The target is the HTH-type transcriptional repressor of iron proteins A from Vibrionaceae, possibly a single domain of it: MEVTIGNDSKLIQRAQSLRYQVFTLEQSIPTGLDVDDFRQRKISIAQSAADQRLMQVMLDQLAIQPTQHHFLPSSDHKYLAPILRAMELNPVDSTSLKQWANHVHTTERTLARYCHDELGMSFTEWRLRLRYLHSMELLRHGHAVKEVALTLGYQQASPFITMFKKYSGMTPEQYKHRLL

The starting design is a 70-residue minibinder: SEEDEKYEKKIKELIKKISKDFGVPKGNLQYIVYVLVINHGFSLELVVEFLEILYKIFKKNGLRYKDLFQ

A model of the two together, with the target as the first chain:
């Protein structure tokens, strides 16, 4: 998995794709947070207008973190790390959060709280993003769309295509052709 | 590089501190670092500076993560 923060080579690879993502970021600037309310409560520590603008964007991004589909958070938390590792090694794994909680001898509620505190998203959302990112890797290596769907545990291609289009904005076949 | 490892360690420390003190999920802070580097071309040193400023903003204004929502 190449989306983990903290690896210099992976950060450089992501920075090289940044030019395309600047275009995407401009289209997806969020609108749900009352920025004026935050500005009223903050004495500006950033002294330049550019610094203030960047800080505003970052505060907005904190509020909408769950919607950025090309990023997969990680955790070194004692109970989460082995679960996340197991799913990364086998993205088709359908073990429920309740079953994982039983395996590590805790409650589903407690494990869900760890997911929120460590990952900023639900277990279900994290697993779906993992599968999405894994599908991009398989498509980049030339696998047929149907093969990718089956490898990720979809029984048919249609639900995989729906998920992929929701996350990427294009069908898996369209994505594959852009890589050529 | 060794300099990049130094800044990465500091970034991890700041993420822990902001998460602990203000209730911000660590994953959300990891995303901010990703955006700063990938979308805005920040060096890791500049990311450290940004996270230090973010900490001060939360602390001076008595903010918690939940205060980002209405």
């Amino acid at each position: 998995m190449e989306v983990t923060i903290g690896n210099d080579s992976k950060l450089i690879q992501r920075a090289q794709s940044l030019r395309y993502q600047v275009f995407t970021l401009e289209q997806s600037i969020p609108t749900g947070l009352d920025v004026d309310d935050f500005r009223q409560r903050k004495i500006s520590i950033a002294q330049s207008a550019a610094d203030q603008r960047l800080m505003q964007v970052m505060l907005d991004q904190l509020a909408i973190q769950p919607t950025q589909h090309h990023f997969l958070p990680s955790s070194d938390h004692k109970y989460l790390a082995p679960i996340l590792r197991a799913m990364e090694l086998n993205p088709v794994d359908s073990t429920s959060l309740k079953q994982w909680a039983n395996h590590v001898h805790t409650t589903e509620r407690t494990l869900a709280r760890y997911c929120h505190d460590e990952l900023g998203m639900s277990f279900t959302e994290w697993r779906l993003r993992l599968r999405y990112l894994h599908s991009m890797e398989l498509l980049r290596h030339g696998h047929a769309v149907k093969e990718v769907a089956l490898t990720l545990g979809y029984q048919q291609a249609s639900p995989f295509i729906t998920m992929f289009k929701k996350y990427s904005g294009m069908t898996p076949e369209q994505y594959k052709h852009r890589l050529l | 590089s060794e300099e990049d490892e130094k800044y990465e360690k500091k970034i991890k420390e700041l993420i822990k501190k902001i998460s602990k003190d203000f209730g911000v999920p660590k994953g959300n802070l990891q995303y901010i670092v990703y955006v700063l580097v990938i979308n805005h071309g920040f060096s890791l040193e500049l990311v450290v500076e940004f996270l230090e400023i973010l900490y001060k903003i939360f602390k001076k204004n008595g903010l918690r993560y939940k205060d980002l929502f209405q």

In the starting model, the binder's helices 2, 3 and 4 gather around a largely hydrophobic helical stretch of the target, running from Met55 to Gln65. Helix 2 also reaches the target's Phe71, while its first turn and the preceding loop meet the target's Asp117, Glu118 and Gly120. All structures here are computed, and every verdict on binding is a prediction from the modelled interface, not a measurement. Each round changes one binder residue in the parent sequence, meaning the best design so far.

## Round 1: position 25

The model suggests that arginine in place of Pro25 leaves affinity lower than before. This loop proline rests against the target's Gly120. Arginine forms a salt bridge with the target's Asp117 instead, but the binder shifts, Ile32 loses the target's Gln61 and Leu62, and Phe58 also comes off Leu62. The new charge pair probably cannot repay the lost packing, and the parent sequence stays.

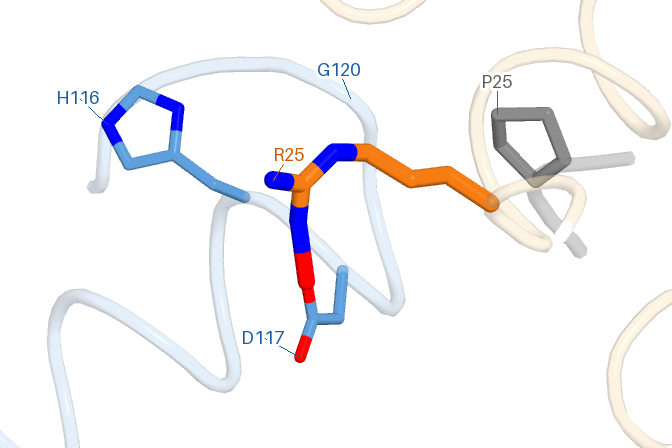
Arginine in place of Pro25 near target His116, Asp117 and Gly120, with the old side chain gray, the new one orange and target residues blue. Each close-up shows one of several predicted models, with close polar atoms joined by dashes; a bond that most other predictions lack is treated as absent in the text.

## Round 2: position 30

If arginine is introduced in place of Gln30, the predicted verdict is severe impairment. From helix 2, the glutamine lies against the target's Phe71 and hydrogen bonds to the backbone of its Ser74. With arginine, the model finds no reliable placement for the binder, so there are no new contacts to interpret. A longer, charged side chain may simply not fit here, and the change is dropped.

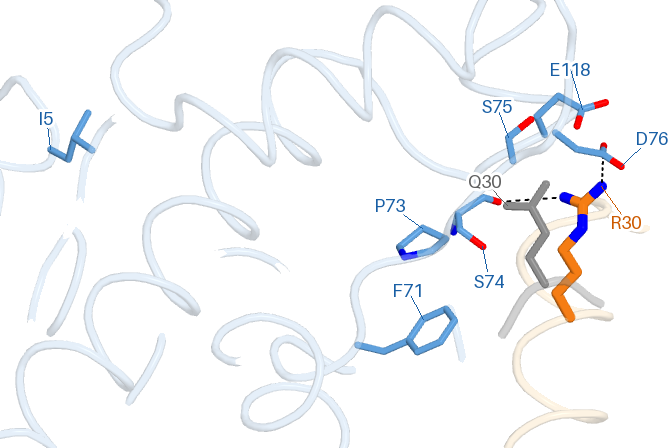
Arginine in place of Gln30, with target Phe71, Pro73, Ser74 and Glu118.

## Round 3: position 70

On a quick pass, glutamate in place of Gln70 seems neutral for predicted binding. Neither side chain keeps a steady hold on the target from this C-terminal position, so the added charge presumably has little to act on. The parent sequence stays.

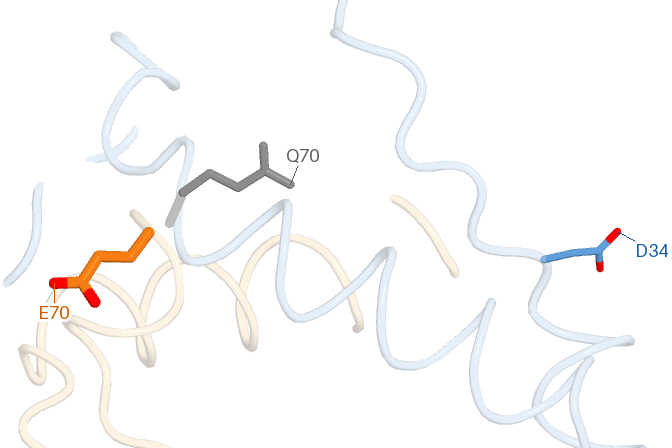
Glutamate in place of Gln70, with target Asp34.

## Round 4: position 38

Modelling places methionine in place of Ile38 about level with the parent sequence. Isoleucine, late in helix 2, contacts the target's Ala15. In a shifted pose, methionine meets the target's Tyr20, and the binder's His40 gains a hydrogen bond to the backbone of target Leu33. This looks like an even trade of one hydrophobic contact for another, and it is not kept.

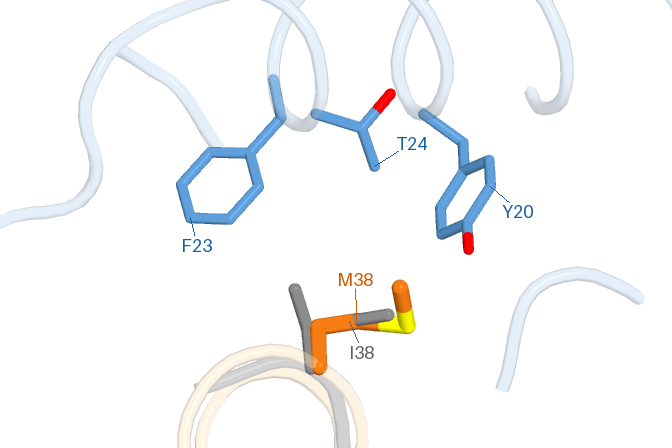
Methionine in place of Ile38, the old binder overlaid on the new pose, with target Tyr20, Phe23 and Thr24.

## Round 5: position 35

The variant with aspartate in place of Val35 is predicted to outperform the parent sequence. Valine, in helix 2, has no lasting contact with the target, and aspartate only grazes the target's Gln61 as the pose shifts. A short polar group could suit a glutamine neighbour, but so light a contact does not really explain the gain. Asp35 is carried forward.

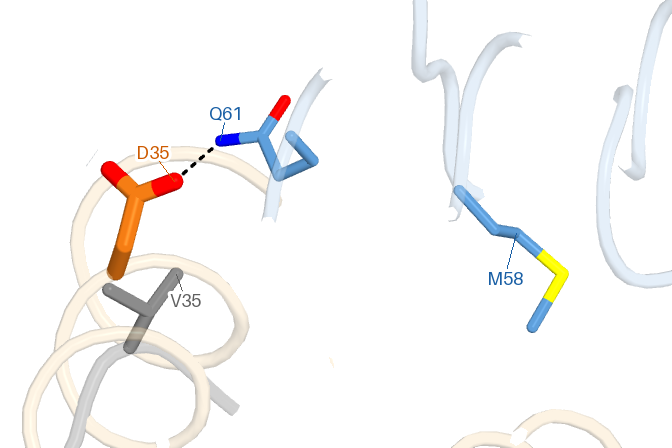
Aspartate in place of Val35, with target Met58 and Gln61.

## Round 6: position 38

With glutamate in place of Ile38, predicted binding is essentially unchanged. In the current parent sequence, the isoleucine sits against the target's Leu18. Glutamate finds no steady partner, and the binder moves. Giving up that hydrophobic contact at no evident cost suggests it contributes little. Ile38 stays.

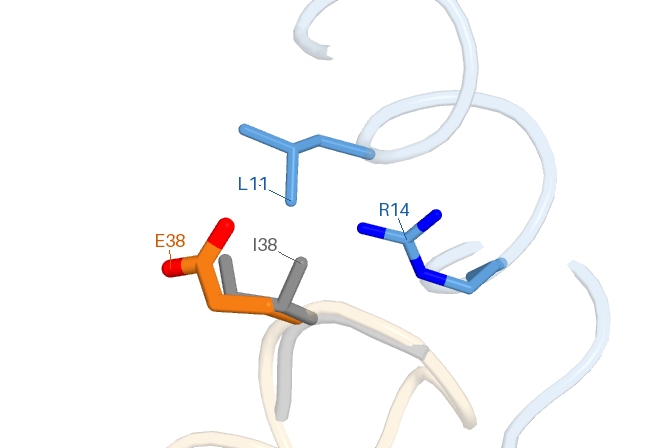
Glutamate in place of Ile38, the old binder overlaid on the new pose, with target Leu11 and Arg14.

## Round 7: position 31

The model suggests that serine in place of Tyr31 leaves affinity far higher than before. The tyrosine, in helix 2, spreads across the target's Gln65, Gln68 and Phe71 and hydrogen bonds to Gln68. Serine stays in touch with Gln65 and Phe71, and its hydrogen bond goes to Gln65.

The binder also resettles. Asp35 now hydrogen bonds to the target's Gln65, His40 bonds to its Gln61, and Ile53 reaches its Ile45, although Asn28 loses Gln65. A reasonable inference is that the bulky ring was keeping helix 2 from seating well against these glutamines. Ser31 joins Asp35 in the parent sequence.

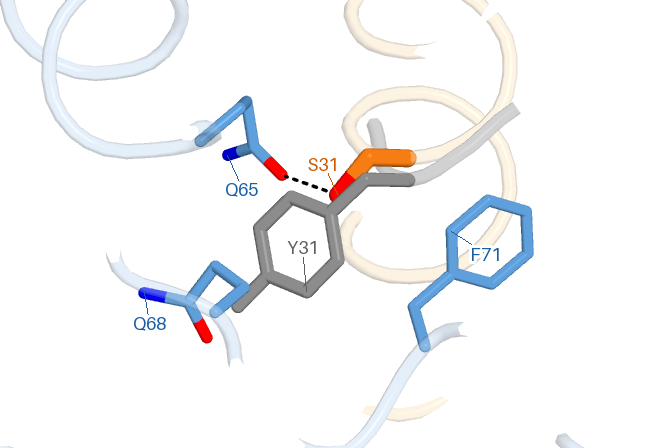
Serine in place of Tyr31, with target Gln65, Gln68 and Phe71.

## Round 8: position 54

If asparagine is introduced in place of the binder's Leu54, binding is predicted to suffer. This helix 3 leucine lightly brushes the target's Met58, Leu59 and Leu62. Asparagine contacts Met58 and hydrogen bonds to the backbone of the target's own Leu54, but the pose moves. The binder's Val24 leaves target Leu62, while Ser31 loses its packing and Ile32 its backbone hydrogen bond with target Gln65. A polar amide probably sits poorly in this greasy patch, and the change is dropped.

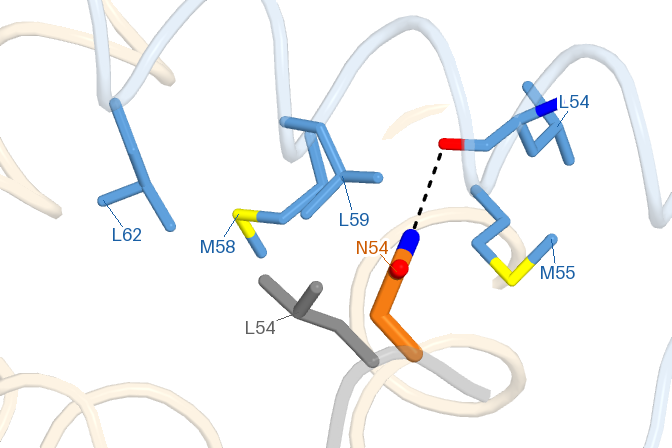
Asparagine in place of binder Leu54, with target Leu54, Met58, Leu59 and Leu62.

## Round 9: position 54

At first look, glutamine in place of the binder's Leu54 seems to hurt predicted binding badly. It makes the same contacts as asparagine, and again the binder shifts. Val24 loses the target's Leu62, and this time both Ile32 and Asp35 lose hydrogen bonds to the target's Gln65. The two amides together suggest that leucine helps set the pose despite its light contacts, so it stays.

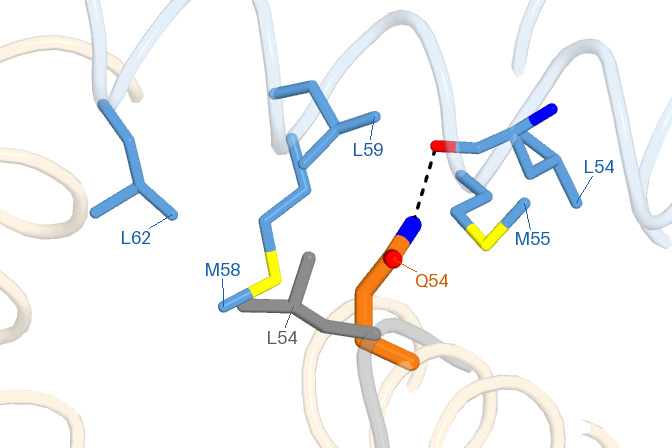
Glutamine in place of binder Leu54, with target Leu54, Met58, Leu59 and Leu62.

## Round 10: position 38

Modelled again, now with Ser31 present, glutamate in place of Ile38 comes out level with the parent sequence. Here isoleucine rests on the target's Gln16, whereas glutamate just skims its Met1. The isoleucine's partner keeps varying between models, which fits a loosely held edge of the interface. The change is not kept.

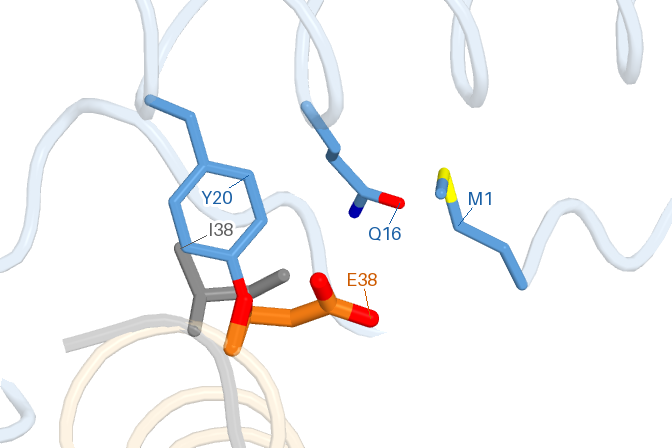
Glutamate in place of Ile38, with target Met1, Gln16 and Tyr20.

## Round 11: position 39

The variant with aspartate in place of Asn39 is predicted to underperform the parent sequence by a wide margin. Near the end of helix 2, asparagine grazes the target's Arg19 and Phe23, while aspartate grazes its Tyr20 and Pro30. Elsewhere, Ser31 loses its hydrogen bond and packing with target Gln65, and Val24 loses target Leu62. Those losses may account for the drop, but the faint local contacts do not show why the charge causes them. Asn39 stays.

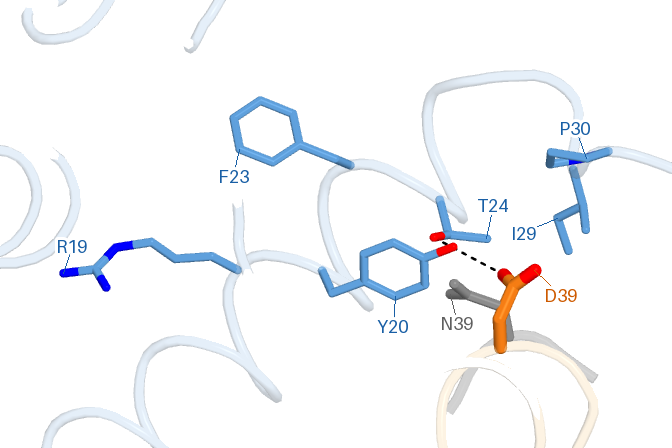
Aspartate in place of Asn39, with target Arg19, Tyr20, Phe23 and Pro30.

## Round 12: position 49

With lysine in place of Glu49, computed binding holds about steady. The glutamate, in helix 3, forms a salt bridge with the target's Lys42. Lysine gives that up, lies against the target's Phe38 and hydrogen bonds to the backbone of its Arg39 and Arg41. The binder's Leu46 and Ile53 also find new partners nearby. These replacements apparently offset the lost salt bridge, and the parent sequence stays.

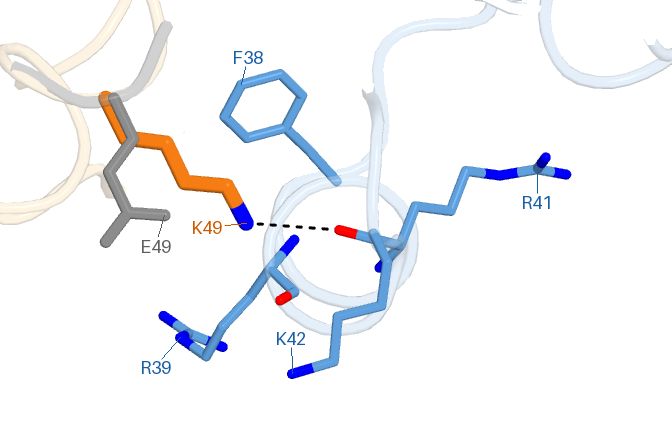
Lysine in place of Glu49, with target Phe38, Arg39, Arg41 and Lys42.

## Round 13: position 35

The model suggests that tyrosine in place of Asp35 lowers affinity. By now the aspartate hydrogen bonds to the target's Gln61 and Gln65. Tyrosine exchanges those bonds for packing on the target's Gln68 and Phe71, and the binder's His40 loses its bond to Gln61 too. The polar network seems worth more than the aromatic contact, so Asp35 remains.

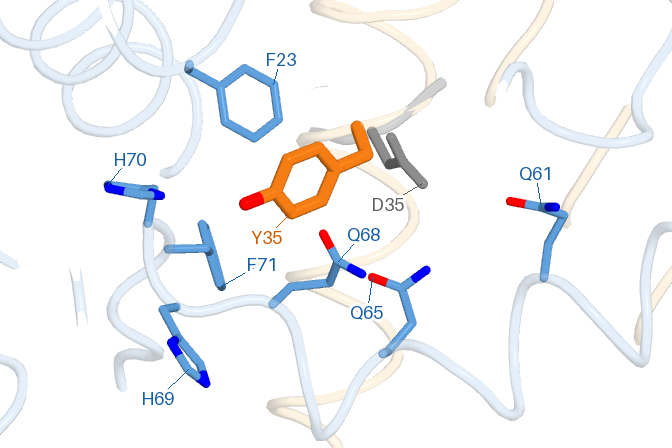
Tyrosine in place of Asp35, with target Gln61, Gln65, Gln68 and Phe71.

## Round 14: position 25

If threonine is introduced in place of Pro25, the prediction is a large impairment. Threonine keeps the proline's contact with target Gly120 and adds His116 and Asp117. Yet the binder shifts, pulling Ser31 from the target's Gln65 and Val24 from its Leu62. Arginine here also cost contacts with Leu62, so proline's rigid backbone probably helps position the loop and helix 2. Pro25 stays.

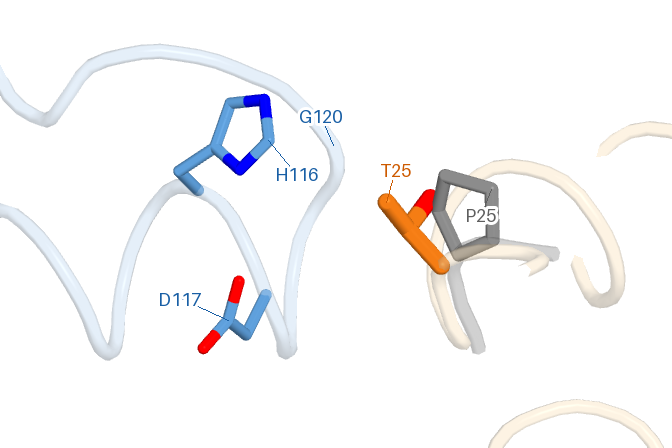
Threonine in place of Pro25, with target His116, Asp117 and Gly120.

## Round 15: position 69

On a quick pass, leucine in place of Phe69 seems to hurt predicted binding greatly. The phenylalanine, in helix 4, leans on the target's Ala63, while leucine makes no steady contact. As the pose shifts, Val24 loses the target's Leu62, and Ser31 and Ile32 lose their hydrogen bonds to its Gln65. The larger ring may brace this end of the binder, and it is retained.

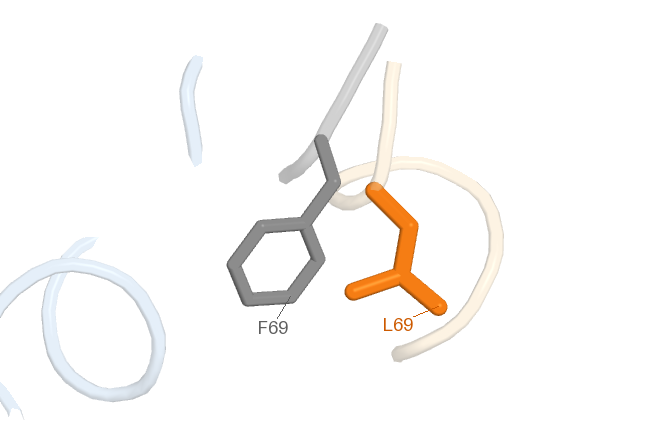
Leucine in place of Phe69, the old binder overlaid on the new pose, with no target residue near enough to draw.

## Round 16: position 32

Modelling places leucine in place of Ile32 above the parent sequence. Both helix 2 side chains nestle against the target's Gln61, Leu62 and Gln65, and the backbone hydrogen bond to Gln65 survives. With identical partners, the contacts do not explain the gain. Leucine branches farther from the backbone and generally suits helices better, which could help the fit. Leu32 is carried forward.

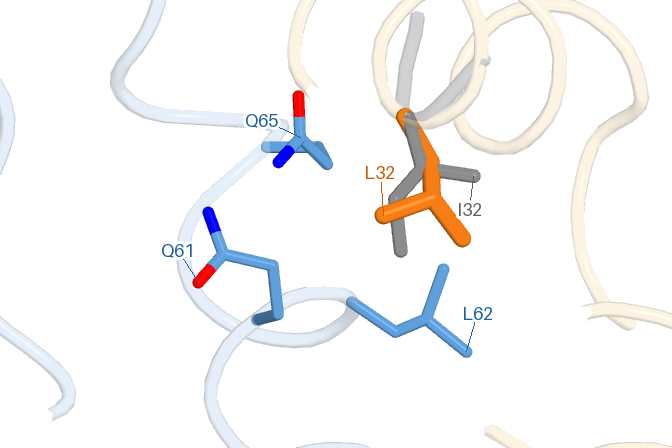
Leucine in place of Ile32, with target Gln61, Leu62 and Gln65.

## What the target wants

The best design carries Ser31, Leu32 and Asp35, and is predicted to bind far better than the start, with a confidently modelled interface: SEEDEKYEKKIKELIKKISKDFGVPKGNLQSLVYDLVINHGFSLELVVEFLEILYKIFKKNGLRYKDLFQ

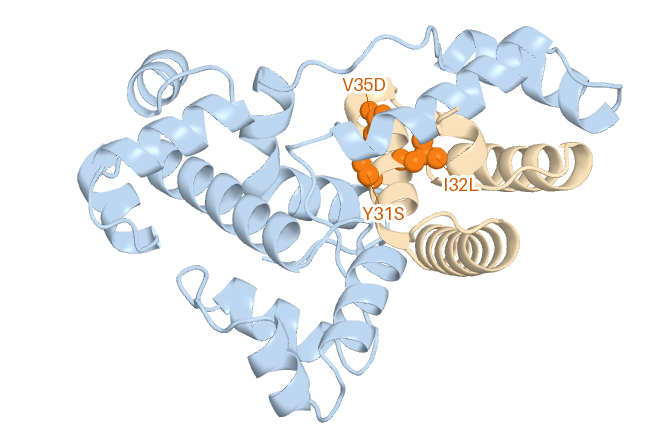
The whole final complex, target pale blue and binder pale orange, with side chains that differ from the start as orange spheres.

The predictions favor a helix 2 seated against the target's Gln61 and Gln65. That means a small polar serine at binder position 31, leucine at 32 and a short hydrogen-bond acceptor, aspartate, at 35, supported by His40. Tyrosine fares worse at both 31 and 35.

Alongside, the target's Met55, Met58, Leu59, Leu62 and Ala63 take hydrophobic partners, including the binder's Val24, Phe50, Ile57, Phe58 and Leu68, though these five were not varied. The predictions favor keeping binder Leu54 over a polar amide and Phe69 over the smaller leucine. They also favor rigid Pro25 beside target Gly120, and uncharged Gln30 and Asn39 over arginine and aspartate respectively. Binder positions 38, 49 and 70 tolerate the changes tried, without gain.

Above all, avoid buying a local contact at the expense of the overall pose. Several variants add a salt bridge, a hydrogen bond or extra packing, yet loosen the hold on the target's Leu62 or Gln65 and are predicted to bind more weakly.